User: The target is a nucleotidyltransferase substrate binding protein from Megasphaera.

Target sequence: MKTIDLFSQGLNDFSSLQKEDLSNVFILHGIVHWFMDEFDLGQQVFRDYLSESNPSLAISLTPKELILDAYERHLFVDESVWLSMLKDRYRPDCTEPVEEKVQRITRYYVPAFESMIEALEN

Starting nanobody, numbered sequentially: QVQLVESGGGLVQAGGSLRLSCAASGITVSNYIMAWYRQDPGKQRALVARITPFGLITYDDSVKGRFTISRDNAKNTVHLQMNSLKPEDTAVYYCNARRYGSRRNYWGQGTQVTVSS

Predicted structure:
């Protein structure tokens, strides 16, 4: 199964999850964990895409460099949002309430994931 | 079994308005990528408007500012409000539903929109 298929399934799964009771703190932590997995899949989609033309480069790029390369290739629209995701994935603010993280995920990151899928399917 | 039923098409004078409706059964419209396509004789179906489960909306450039796609989750329907209609908007309009990463598309029967000068 291709990485892009797993990423797409992740969005389908989340569309059902967002209907759960968001006052439940375990659901909120589940959404944050989902985001981390989905972001990692998105990074792997970028790396797989680059590997088709430049496997050596695909192996050598850091996560940030990979996002910048994917942006240059028009694989997504909003570079600043993807860089914000990178910070949340690798250097999360442990003092931030989980509710604020979930709000940022649903308001900004999920639409960015949708935009990436749209760009890749066209 | 999935069924999409379009309604609201018809004959209207240029500058007029129509509201298309797509009633869905067998799926929940809020979980699907919902879209309106148009088909001109002898051509492939072309995207007019799309709304995703998370609210991302896309319009063809020729209708932007004139058409509005919306979703009514309680009635499990999707609408296309068509304002400032032009004769070139004349076509059969289709409702479409799909999931992310799926090649399976569900289509309605289509509804004719005719705009006279």

Advisor: All structures and outcomes here come from computation, and none has been measured by experiment.

User: Judge the nanobody edit Y100R: does binding to the target drop?

Advisor: Yes, predicted binding drops sharply. Tyr100 in CDR3 rests against the target's Ser8, Leu11, Asn12 and Glu114, hydrogen-bonding to Glu114 and, through its backbone, to Asn12. The arginine variant has no reliable placement. Despite the nearby acid, a flexible, charged chain is probably a poor substitute for a flat ring.

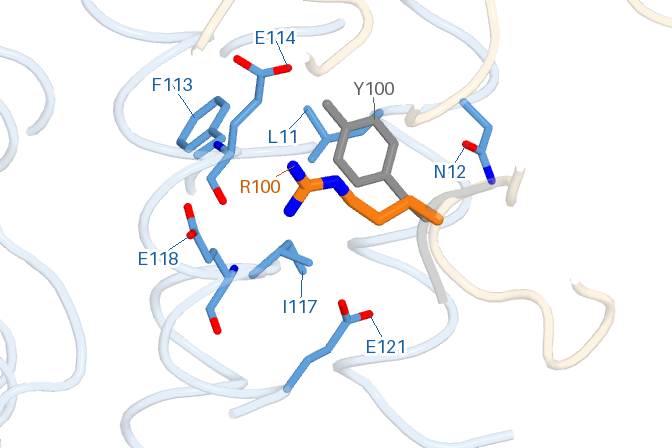
Y100R laid onto the parent's pose, with the old side chain gray, the new one orange and target residues, including Leu11, Asn12 and Glu114, blue. Here and below, any dashes link polar atoms that lie close in one sampled model; the text goes by what most predictions agree on, which may be fewer bonds.

User: Is the nanobody a worse binder than the parent after G101I?

Advisor: Yes, it is predicted to bind worse. The backbone of Gly101 hydrogen-bonds to the target's Glu121. The variant's position is uncertain, but isoleucine may crowd this stretch of CDR3 or restrict its bend.

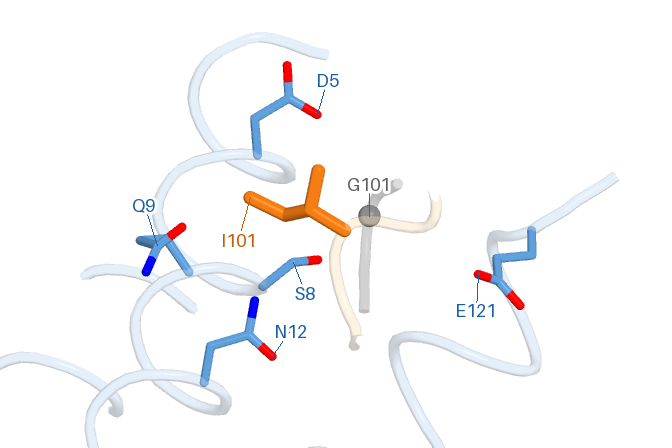
G101I near the target's Ser8, Asn12 and Glu121.

User: What's R50K likely to do to binding?

Advisor: Likely nothing, so the parent stays. Lysine keeps the positive charge at this CDR2 position and preserves the salt bridge to the target's Glu118. The nanobody's Ser30 loses its hydrogen bond to the target's Lys19, at no evident cost.

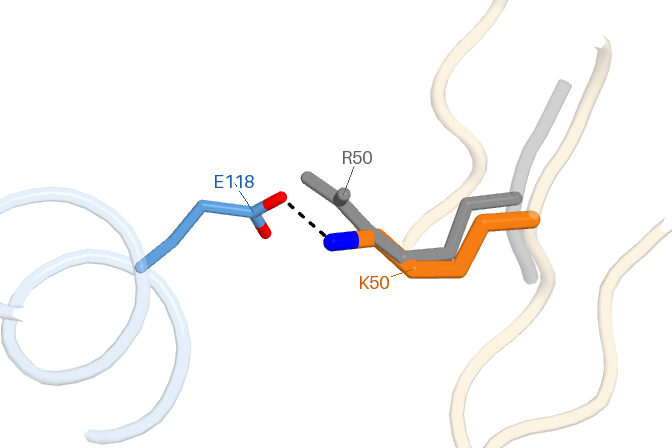
R50K beside the target's Glu118.

User: Could G101S cost the nanobody some of its grip?

Advisor: Yes, the predicted grip loosens. No dependable pose emerges, so the backbone bond to Glu121 cannot be confirmed. Since even small serine does poorly, the loop may need glycine's backbone freedom or its lack of a side chain.

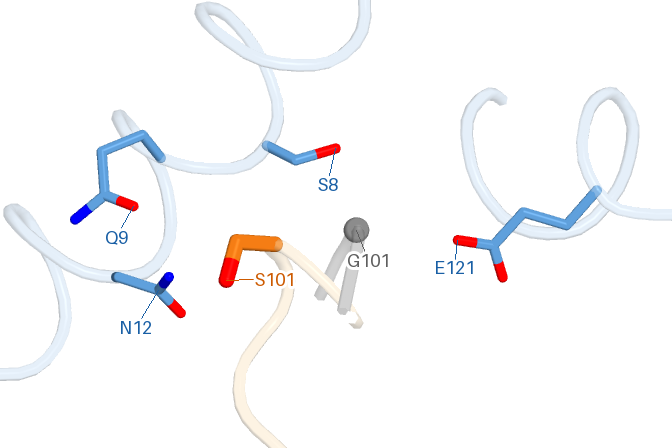
G101S near the target's Ser8, Asn12 and Glu121.

User: Would the F54Q variant bind better or worse than the parent?

Advisor: Far worse, by prediction. Phe54 in CDR2 nestles among the target's Leu11, Phe14, Ser15, Gln18, Val110 and Glu114, and the glutamine variant finds no convincing fit. A polar amide probably cannot replace the ring in this partly hydrophobic patch between helices.

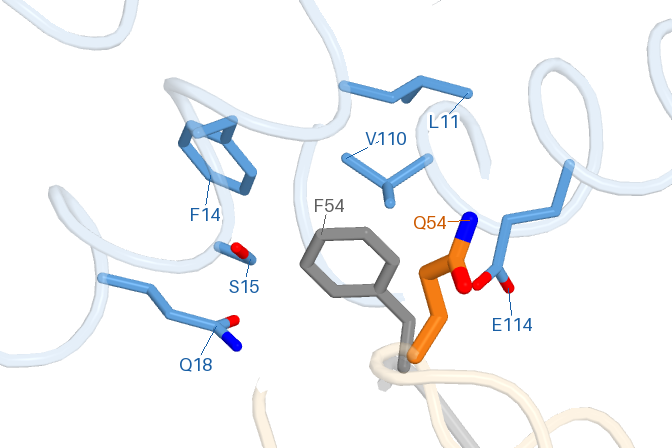
F54Q laid onto the parent's pose, near the target's Leu11, Phe14 and Val110.

User: Then judge F54L: does binding drop?

Advisor: Yes, computed binding falls steeply, again without a settled pose. Leucine is hydrophobic too, which suggests that the patch around the target's Leu11, Phe14 and Val110 also needs the ring's size and flat shape.

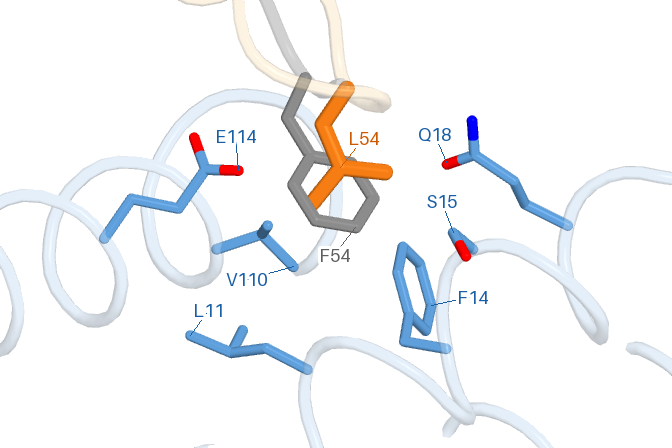
F54L among the target's Leu11, Phe14, Gln18 and Val110.

User: Does P53V leave a worse binder than the parent?

Advisor: Yes, weaker binding is expected. Pro53 in CDR2 lies against the target's Ser15, while the valine variant cannot be placed with confidence. Valine gives up proline's rigidity and branches right beside the backbone, either of which might disturb the loop carrying Phe54.

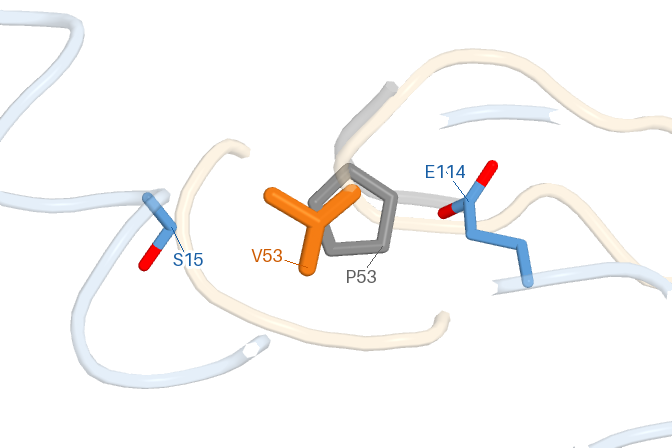
P53V near the target's Ser15 and Glu114.

User: What's S30T/Y100N likely to do?

Advisor: Likely diminish binding a great deal. In the parent, Ser30 in CDR1 hydrogen-bonds to the target's Lys19, and Tyr100 spans Leu11 and Glu114. The variant's pose is unresolved. Losing the ring is a plausible cause given Y100R, but these paired edits cannot be separated.

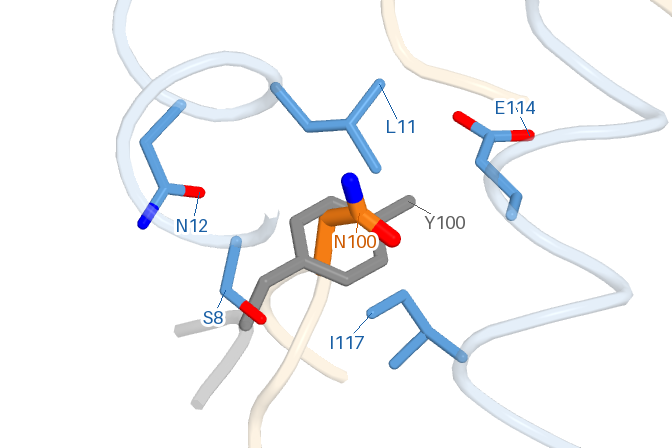
The Y100N edit near the target's Ser8, Leu11, Asn12 and Glu114.

User: Could P53T cost some grip?

Advisor: Yes, the modelled grip weakens, and no trustworthy pose shows what replaces proline's contact with Ser15. Threonine branches like valine, so the shared shape may matter more than polarity.

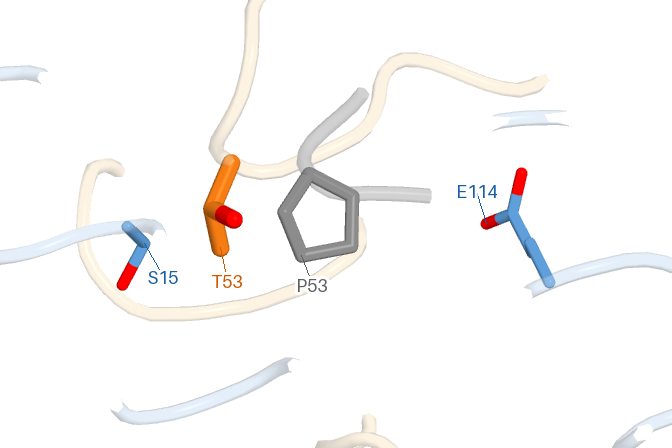
P53T near the target's Ser15 and Glu114.

User: Would P53L bind better or worse than the parent?

Advisor: Better, in the prediction, and it becomes the new parent. Leucine keeps the contact with the target's Ser15, and the nanobody's Asn31 now hydrogen-bonds to that serine. Tyr100 stops packing against Asn12 but gains contact with Ile117 and a hydrogen bond to Glu118. Proline is therefore dispensable, and leucine, branching farther from the backbone, may let the loops settle more snugly.

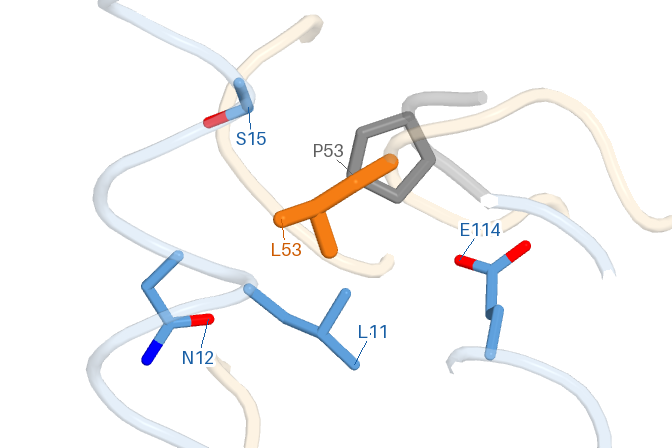
P53L near the target's Leu11, Asn12, Ser15 and Glu114.

User: Judge L53H/R99Q: does binding drop?

Advisor: Yes, predicted binding plunges. In the parent, Leu53 meets the target's Ser15, while Arg99 in CDR3 leans on Asn12 and hydrogen-bonds to its backbone. The variant has no clear placement. Histidine's polar ring may fit badly, or glutamine may lack arginine's reach, but neither can be singled out.

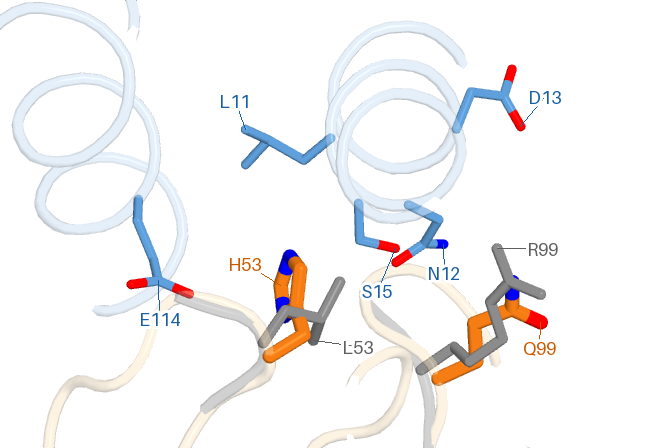
L53H/R99Q laid onto the parent's pose, near the target's Asn12, Asp13 and Ser15.

User: With Leu53 in place, does R50K make a worse binder than the parent?

Advisor: No, it is predicted to bind better, and Lys50 is carried forward. Both side chains form the salt bridge to the target's Glu118, so the contacts do not explain the gain. This edit is neutral alongside Pro53, suggesting that its value depends on its neighbors.

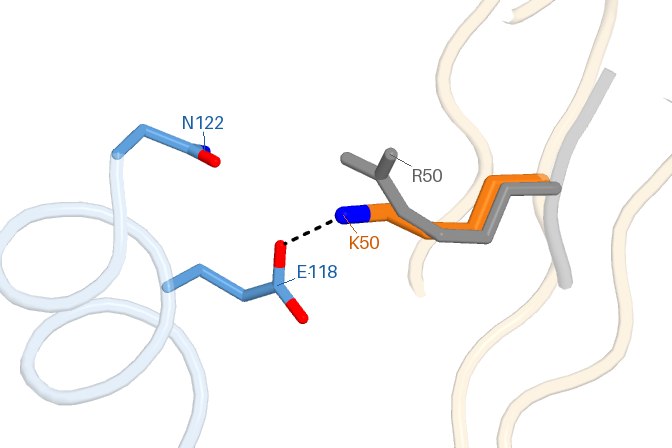
R50K near the target's Glu118 and Asn122.

User: What's L56I likely to do to binding?

Advisor: Likely nothing, and Leu56 stays. This CDR2 leucine only grazes the target's Glu114, Ser115 and Glu118, whereas isoleucine sits more firmly against Glu114 and Ser115. The nanobody's Tyr100 gains contact with Glu121, but Gly101 loses its bond to that residue, so the changes may cancel.

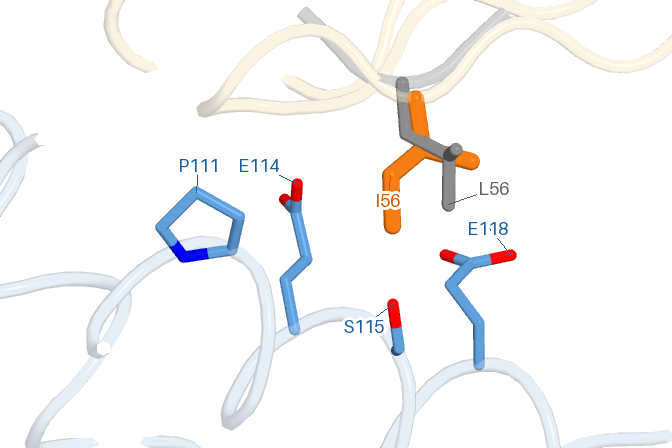
L56I near the target's Pro111, Glu114, Ser115 and Glu118.

User: Could L53T cost some grip?

Advisor: Yes, the expected grip loosens greatly. In this parent, Leu53 touches the target's Ser15 and its backbone hydrogen-bonds to Glu114. Threonine again yields no credible pose, consistent with branching beside the backbone being awkward here.

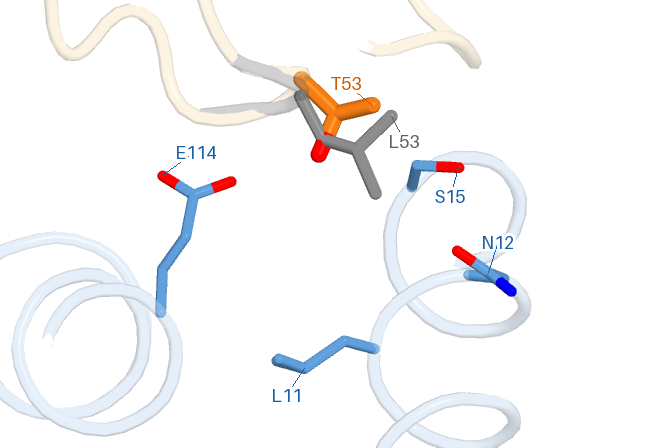
L53T laid onto the parent's pose, near the target's Ser15 and Glu114.

User: Would T28S/N31T bind better or worse than the parent?

Advisor: Better, as computed, and the pair joins the parent. In CDR1, Thr28 has no lasting target contact, while Asn31 hydrogen-bonds to the target's Lys19. Afterward, Ser28 takes over that bond and Thr31 rests against Ser15. Sharing out these roles may seat the loop better, though neither edit can be credited alone.

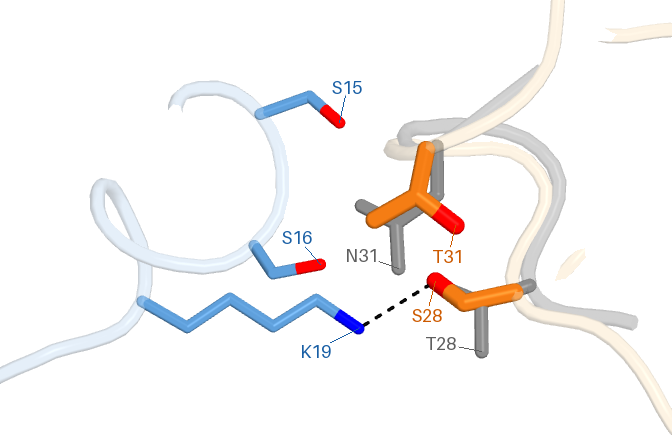
T28S/N31T near the target's Ser15, Ser16 and Lys19.

User: Judge T31E: does binding drop?

Advisor: No, predicted binding holds steady, and Thr31 is kept. Glutamate trades contact with the target's Ser15 for contact with Ser16 and a salt bridge to Lys19, while the nanobody's Leu56 settles against Glu114. An exposed salt bridge may gain little, because water already solvates both charges well.

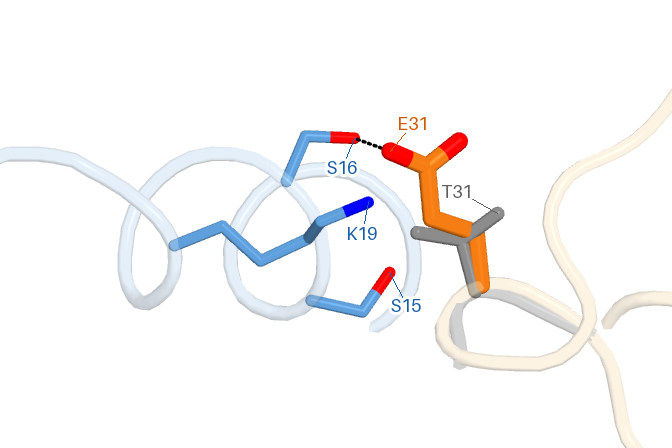
T31E near the target's Ser15, Ser16 and Lys19.

User: Which design is best overall, and what does this target want from a binder?

Advisor: The best carries T28S/N31T/R50K/P53L. It is predicted to bind far better than the starting nanobody, with moderate confidence in the modelled interface.

Final sequence: QVQLVESGGGLVQAGGSLRLSCAASGISVSTYIMAWYRQDPGKQRALVAKITLFGLITYDDSVKGRFTISRDNAKNTVHLQMNSLKPEDTAVYYCNARRYGSRRNYWGQGTQVTVSS

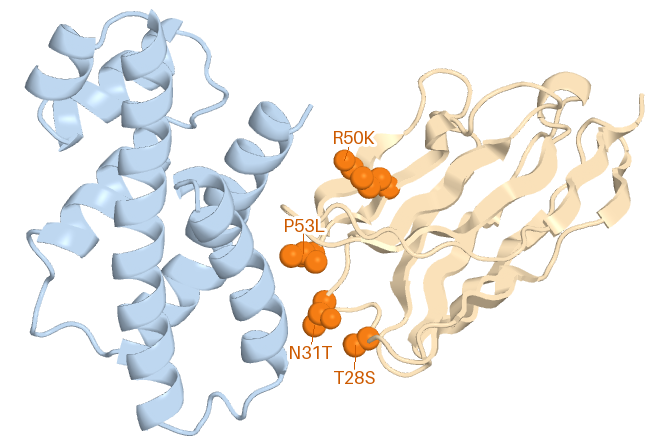
The final complex, with the target pale blue, the nanobody pale orange and side chains that differ from the start as orange spheres.

The predictions favor aromatic anchors on the target's helices: Phe54 in the patch around Leu11, Phe14 and Val110, and Tyr100 against Leu11 and Ile117, hydrogen-bonding to Glu114 and Glu118. They also favor leucine at 53, against the target's Ser15, and glycine at 101, beside its Glu121.

Around this core, positive side chains meet the target's acids, with Lys50 pairing with Glu118 and Arg98 with Glu121. The nanobody's Thr52 hydrogen-bonds to Glu114 and its Arg99 lies against Asn12, though positions 52, 98 and 99 are never tested alone. In CDR1, the small polar pair Ser28 and Thr31 suits the target's Lys19 and Ser15.

The predictions argue against replacing either aromatic ring with a non-aromatic side chain, adding a side chain at 101, or putting valine or threonine at 53. Isoleucine at 56 and glutamate at 31 are tolerated, but their new contacts bring no predicted gain.